# Fitting a minibinder to an AP complex sigma subunit

The starting design is an 81-residue minibinder that rests two helices against its target, the sigma subunit of an AP complex from teleost fish.

Target: MIKFLLMVNKQGQTRLSKYYEAVDLGKRAALEADVVRGCLARRKEECSFVEYKDYKLVYRQYAALFIVVGVTENENELSIYELVHNFVEVLDKYFSRVSELDIMFNLDKVHIILDEMILNGHIVETNKNRILAPLLALDKMTES

Starting binder: DEYVSEEELRQLRERFRRIFERYRRLKDIDEARREEIEEMIAVLFDAIQDLGRDPYYSRRQYIDIQEKLDQLDALIRRANQ

The predicted pose of the binder on its target:
Amino acid sequence: MIKFLLMVNKQGQTRLSKYYEAVDLGKRAALEADVVRGCLARRKEECSFVEYKDYKLVYRQYAALFIVVGVTENENELSIYELVHNFVEVLDKYFSRVSELDIMFNLDKVHIILDEMILNGHIVETNKNRILAPLLALDKMTES
Amino acid sequence: DEYVSEEELRQLRERFRRIFERYRRLKDIDEARREEIEEMIAVLFDAIQDLGRDPYYSRRQYIDIQEKLDQLDALIRRANQ
Repeated sequence: MIKFLLMVNKQGQTRLSKYYEAVDLGKRAALEADVVRGCLARRKEECSFVEYKDYKLVYRQYAALFIVVGVTENENELSIYELVHNFVEVLDKYFSRVSELDIMFNLDKVHIILDEMILNGHIVETNKNRILAPLLALDKMTES
Repeated sequence: DEYVSEEELRQLRERFRRIFERYRRLKDIDEARREEIEEMIAVLFDAIQDLGRDPYYSRRQYIDIQEKLDQLDALIRRANQ
């Protein structure tokens, strides 16, 4: 089960956080600080799969962003690694070479994409066209 | 007025978004210029967000942000030449 997904820049600022379980706000802050610190301390050659408390963490770096997914012990880490890659590919398809700034300026749209891919901590869609269809339809309705 | 109004903040955010969109459409920017512009945009994004959270200290910050947006706008126009 996927518990959370974070997008963090090289300066340690969280640009997106999504939780799929109820976590107390104080515990979220501590969790994010620990994960961010661990993420920033890692070298590029280090393993992308790390244990943290009762989570397994999957790290991937894309340009200036780190994507970190926290999962239960029973989750398939390689499937999560592929999910993160697919997420970035969907973002690249929508934004045409996605950057940190695209995330910052369009956080609502990034959440729409995530919500098509992950439901209640489970992967429910992997097809890029189906993932983007609701967002593209919404864009047509709000297009100036 | 000593404090920034909701309308002033909305107009500031709209200006900033238009500047970002103009930057996003630029082509053939050298990497050093791209990095400089993107750093300024990221700093301004955070400053504008902070302004929206604490209006009681904000007229001076608002003026400072507007001046930095002028500098960013000029930098983007120069990169387009």

The site centres on the target's Leu101, Met104 and Phe105, a hydrophobic patch on a helix. The binder covers it with Phe16 and Phe20 from its first helix and Glu38, Ile41 and Phe45 from its second. Around the edge, the binder's Arg17, Arg24 and Asp46 make polar contacts.

All structures here, and all changes in binding, come from computation rather than experiment. Each step makes one swap in the current lead, the best design so far.

## The face of the first helix

The first step puts methionine in place of the binder's Phe20, which lies against the target's Leu101 and Phe105. The variant ranks far worse, and no reliable bound structure emerges. Methionine is hydrophobic too, but its flexible chain is probably a poor substitute for a broad, rigid ring.

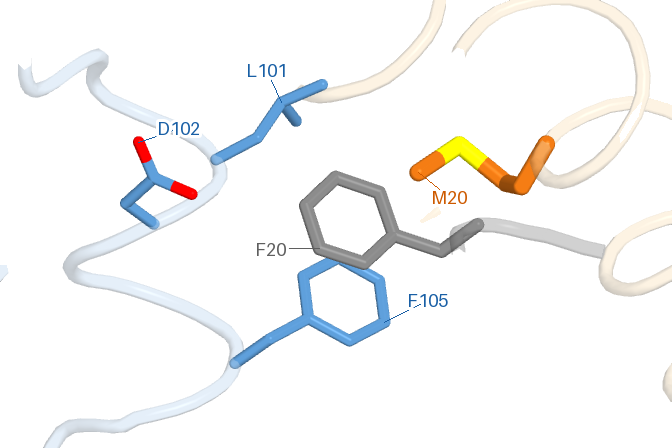
Methionine in place of Phe20 near the target's Leu101, Asp102 and Phe105, with the old side chain gray, the new one orange and target residues blue. Each close-up shows one of several predicted models, with close polar atoms joined by dashes; the text follows the consensus of the predictions, so the two can differ.

Next comes asparagine in place of Arg17, a binder residue that hydrogen-bonds to the target's Asn106 and the backbone of Phe105. Computed binding goes down sharply, and the binder's placement becomes uncertain. Asparagine can form hydrogen bonds, but it may be too short to reach these partners.

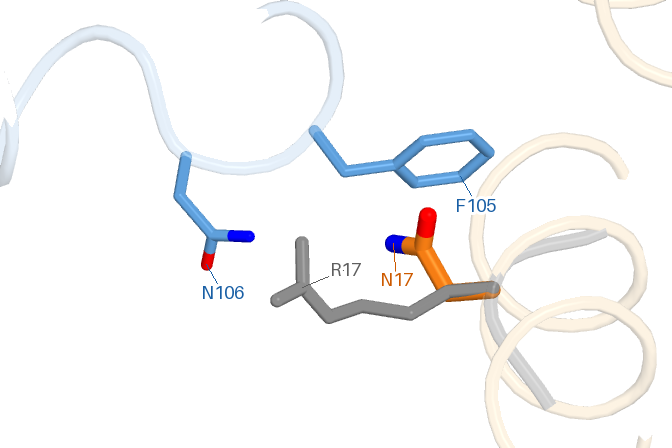
Asparagine in place of Arg17, overlaid on the earlier pose, with the target's Phe105 and Asn106.

The binder's Arg24 forms a salt bridge with the target's Asp102 and hydrogen bonds to the backbone of Phe95 and Ser96. With methionine in its place, the design ranks far worse and has no dependable pose. Methionine keeps much of the length, but lacks the charge and hydrogen-bond donors those contacts likely need. The starting design remains the lead.

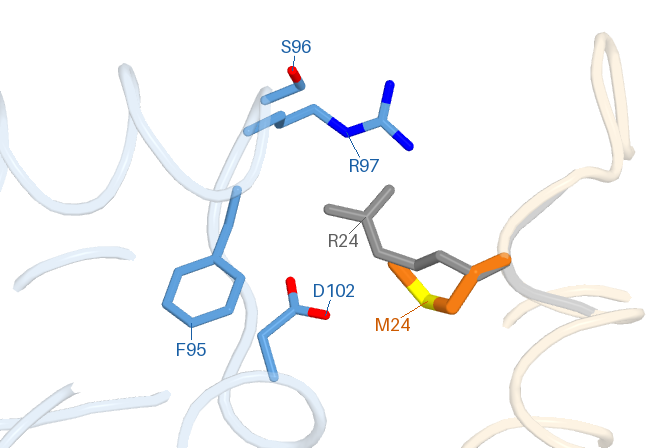
Methionine in place of Arg24, overlaid on the earlier pose, with the target's Phe95, Ser96, Arg97 and Asp102.

## Around the target's Leu101 and Phe105

On the binder's second helix, aspartate goes in place of Glu38, which touches the target's Leu101. This ranks better and becomes the current lead. Asp38 keeps that contact with a side chain one carbon shorter. Elsewhere, the binder's Arg24 settles against the target's Asp102, and the binder's Arg34 is no longer close to the target's Arg97. Separating those two positive charges may help, though how the swap brings it about is unclear.

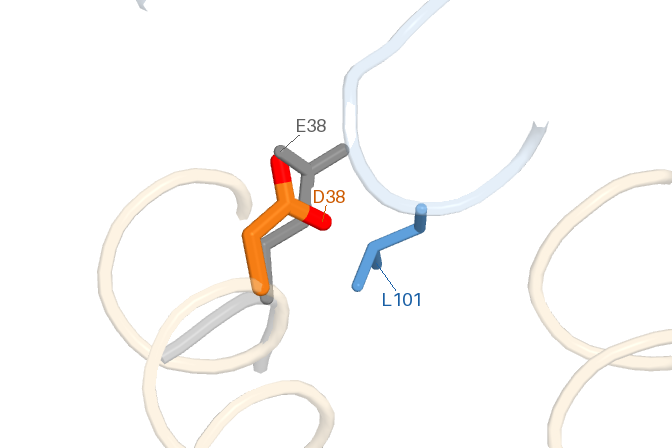
Aspartate in place of Glu38, beside the target's Leu101.

The following step tries glutamate in place of the binder's Arg17, still hydrogen-bonded to the target's Asn106 and Phe105 backbone. Predicted binding drops steeply, with no trustworthy model of the complex. A backbone carbonyl needs a hydrogen-bond donor, a role that arginine can fill and a negatively charged glutamate cannot.

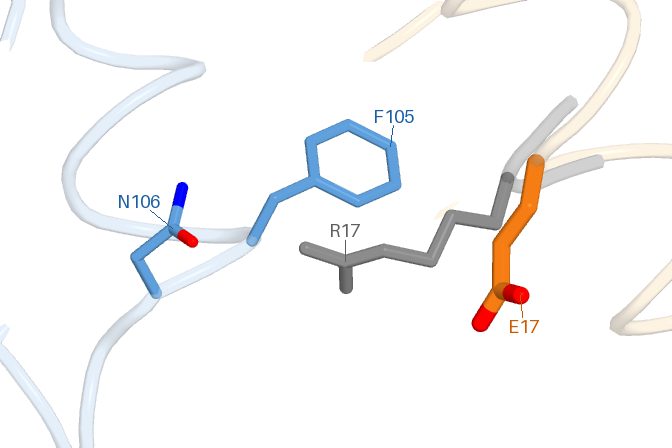
Glutamate in place of Arg17, near the target's Phe105 and Asn106.

Then tyrosine goes in place of the binder's Phe20, the ring against the target's Leu101 and Phe105. Computed binding goes up, and Tyr20 joins Asp38 in the lead. The ring keeps both contacts, while the new hydroxyl hydrogen-bonds to the target's Asp102 and Asn106. These bonds seem to outweigh the loss of the one between the binder's Arg24 and the target's Ser96 backbone. Tyrosine suits a spot where a hydrophobic surface meets a polar rim.

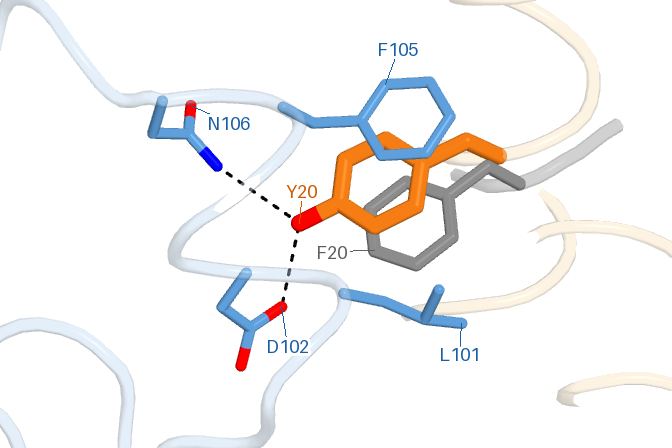
Tyrosine in place of Phe20, among the target's Leu101, Asp102, Phe105 and Asn106.

## The second helix, near Met104 and Arg15 of the target

The binder's Phe45 lies across the target's Met104 and Phe105. Leucine in its place ranks far worse, leaving the binding mode unresolved. The smaller side chain probably covers too little of the patch, and it has no ring to set against Phe105.

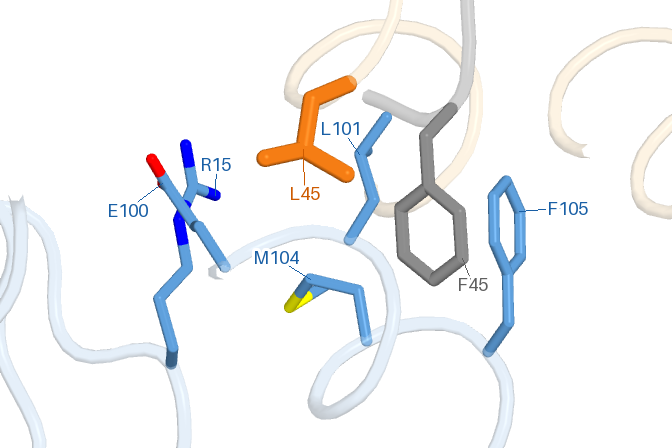
Leucine in place of Phe45, with the target's Arg15, Glu100, Leu101, Met104 and Phe105.

One turn away, tyrosine goes in place of the binder's Ala42, which only grazes the target's Leu101 and Met104. The result ranks far worse. Tyr42 does contact the target's Glu100, Leu101 and Met104, and it hydrogen-bonds to Glu100. However, the binder's Asp46 loses its salt bridge to the target's Arg15, and Tyr20 trades its hydrogen bond to Asn106 for one to the Asp102 backbone. The bulky ring may be nudging the binder out of position.

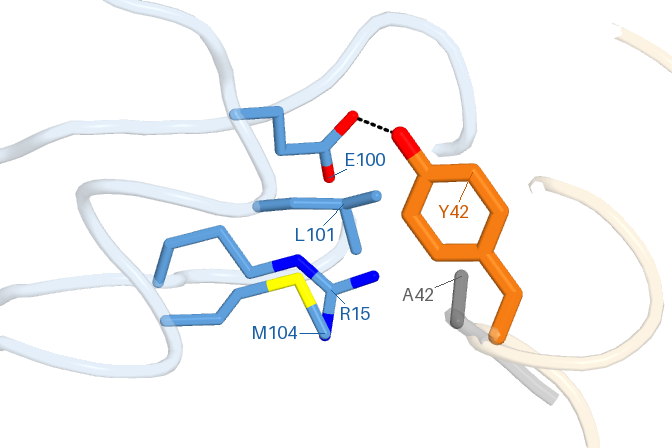
Tyrosine in place of Ala42, with the target's Arg15, Glu100, Leu101 and Met104.

The next swap is asparagine in place of the binder's Asp46, which has that salt bridge to Arg15 and a hydrogen bond to the target's Gln13. Computed binding falls a long way, and the model offers no convincing pose. The two side chains are nearly the same size, so the lost negative charge is the likely cause.

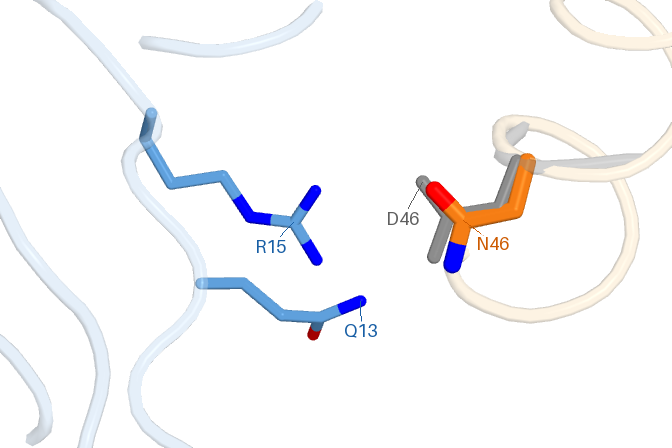
Asparagine in place of Asp46, overlaid on the earlier pose, with the target's Gln13 and Arg15.

Methionine is then tried in place of the binder's Ala42, with its light touch on the target's Leu101 and Met104. This design ranks far worse than the lead. Met42 presses against the target's Glu100, Leu101 and Met104, but the hydrogen bond from Tyr20 to Asn106 disappears. Both larger residues add local contact while disturbing bonds elsewhere, which suggests there is little spare room here.

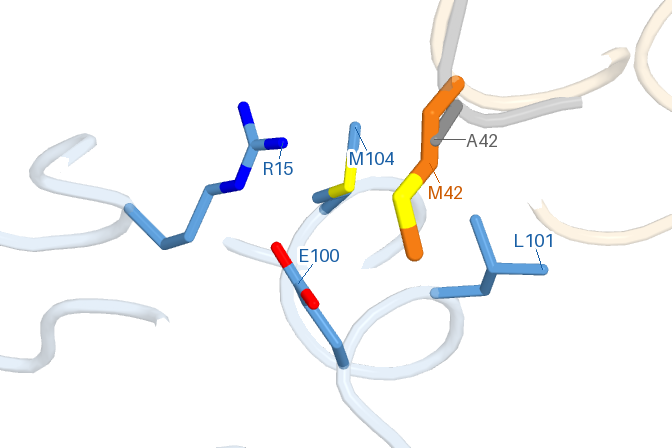
Methionine in place of Ala42, with the target's Arg15, Glu100, Leu101 and Met104.

## The hydrophobic patch and its polar rim

In the current lead, the binder's Arg17 hydrogen-bonds to the backbone of the target's Phe105. With tyrosine in its place, computed binding goes down. Tyr17 leans on Phe105 without making that bond, and the binder's Ala42 moves against the target's Met104. Meanwhile Tyr20 loses its hydrogen bonds to Asp102 and Asn106, and Arg24 loses its bond to the Phe95 backbone. Ring contact apparently makes up only partly for arginine's long reach as a donor.

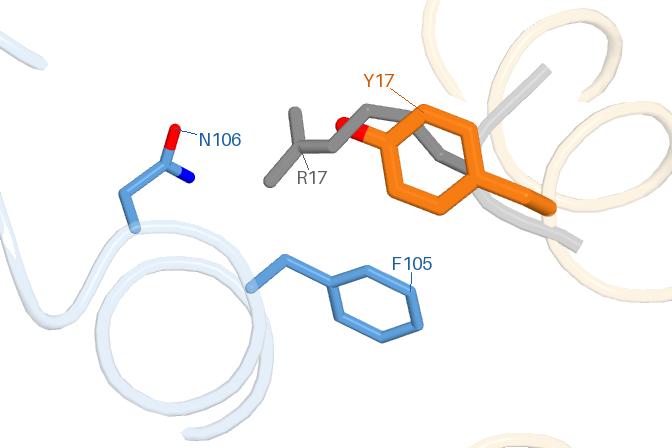
Tyrosine in place of Arg17, near the target's Phe105 and Asn106.

Methionine in place of the binder's Arg24 returns, now alongside Asp38 and Tyr20. The arginine here lies against the target's Asp102, forms a salt bridge with it and hydrogen-bonds to the Phe95 backbone. The variant ranks far worse, with no reliable placement. Tyr20's own bond to Asp102 does not appear to make the salt bridge dispensable.

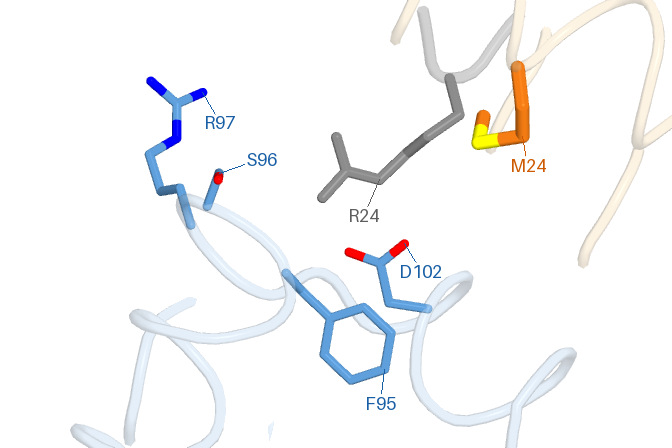
Methionine in place of Arg24, with the target's Phe95, Ser96, Arg97 and Asp102.

Isoleucine goes in place of the binder's Phe45, the cover for the target's Met104 and Phe105. Predicted binding is much weaker, and the pose is left in doubt. Together with leucine, this suggests that a hydrophobic side chain is not enough without the size or flatness of the ring.

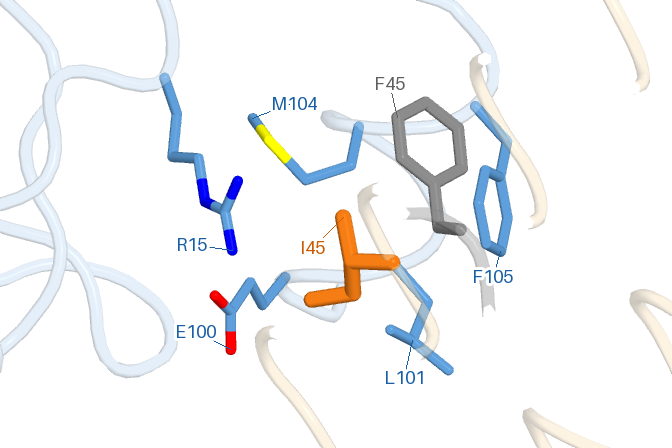
Isoleucine in place of Phe45, with the target's Arg15, Glu100, Leu101, Met104 and Phe105.

The binder's Tyr20 touches the target's Leu101 and Phe105 and hydrogen-bonds to Asp102 and Asn106. Putting arginine in its place gives a design that ranks far worse and cannot be placed with confidence. Arginine could in principle pair with Asp102, but like methionine it gives up the aromatic ring, which seems to be the main requirement here.

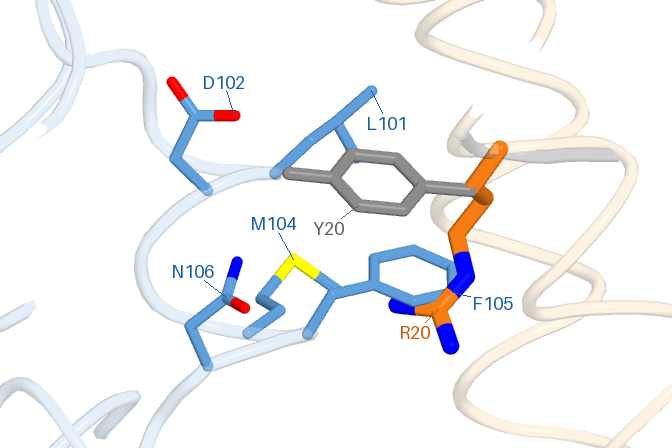
Arginine in place of Tyr20, overlaid on the earlier pose, with the target's Leu101, Asp102, Met104, Phe105 and Asn106.

Next is phenylalanine in place of the binder's Arg24, the partner of the target's Asp102 and Phe95 backbone. Computed binding goes down heavily, and no credible complex results. The ring supplies neither charge nor hydrogen bonds, and it may leave Asp102 shielded from water without a counter-charge.

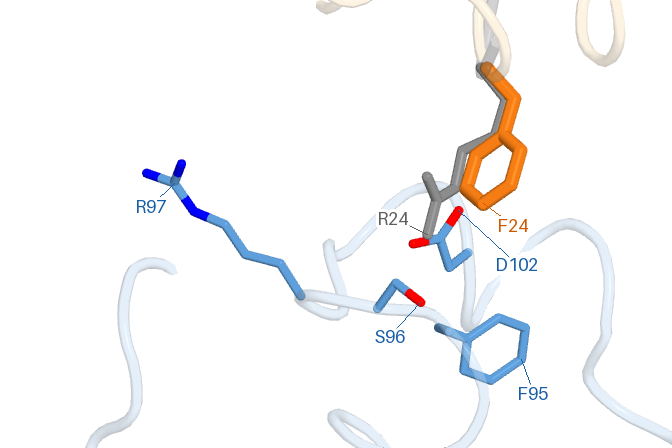
Phenylalanine in place of Arg24, overlaid on the earlier pose, with the target's Phe95, Ser96, Arg97 and Asp102.

## The first helix, from the target's Phe105 to Phe95

Glutamine goes in place of the binder's Phe16, which rests against the target's Phe105. The design ranks better and takes over as the current lead, keeping Asp38 and Tyr20. Gln16 still touches Phe105, and other binder residues gain contacts with the target: Tyr20 with Asp102, Tyr23 with Leu101 and Ala42 with Met104. A slimmer, more flexible side chain may let both helices sit closer.

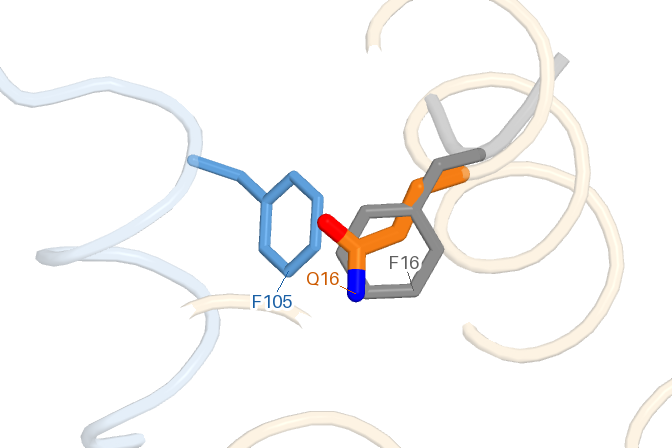
Glutamine in place of Phe16, beside the target's Phe105.

With Gln16 present, phenylalanine is tried again in place of the binder's Arg24, which retains its links to the target's Asp102 and Phe95 backbone. It ranks far worse, without a dependable pose. The added contacts nearby do not seem to compensate for losing the charged anchor.

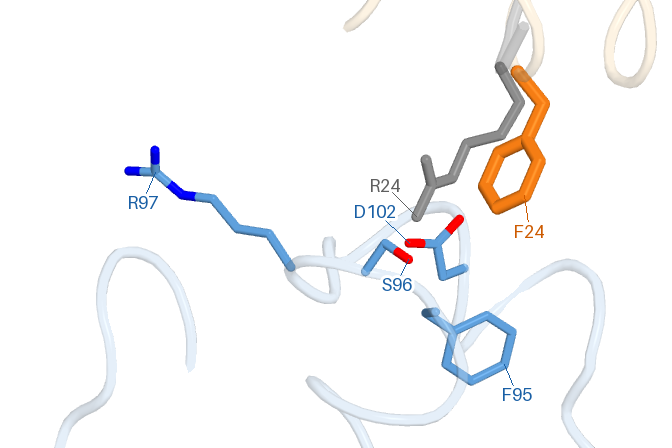
Phenylalanine in place of Arg24, overlaid on the Gln16 design's pose, with the target's Phe95, Ser96, Arg97 and Asp102.

## What this target wants from a binder

The best design overall carries Gln16, Tyr20 and Asp38. It ranks far better than the start, and its interface is predicted with confidence.

Final binder: DEYVSEEELRQLRERQRRIYERYRRLKDIDEARREEIDEMIAVLFDAIQDLGRDPYYSRRQYIDIQEKLDQLDALIRRANQ

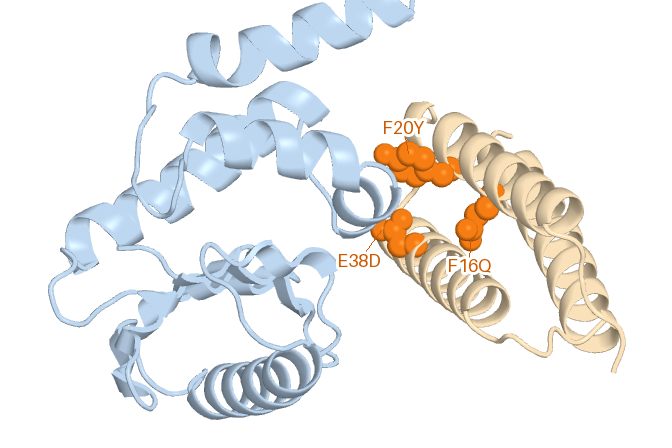
The whole final complex, with the target pale blue, the binder pale orange and the side chains that differ from the start as orange spheres.

The predictions favor aromatic rings at binder positions 20 and 45, covering the target's Leu101, Met104 and Phe105. Tyrosine does best at 20, where it also reaches the target's Asp102 and Asn106, and phenylalanine does best at 45. The binder's Ile41 and Tyr23 add to this cover, though neither was varied.

Around the patch, the predictions favor three charged binder residues: Arg17 for the target's Phe105 backbone, Arg24 for Asp102 and the Phe95 backbone, and Asp46 for Gln13 and Arg15. Elsewhere they prefer modest size, with glutamine at 16, aspartate at 38 and alanine at 42. The swaps to avoid, by these computations, are those that remove the ring at 20 or 45, take the charge from an anchor or reverse it, or add bulk at 42.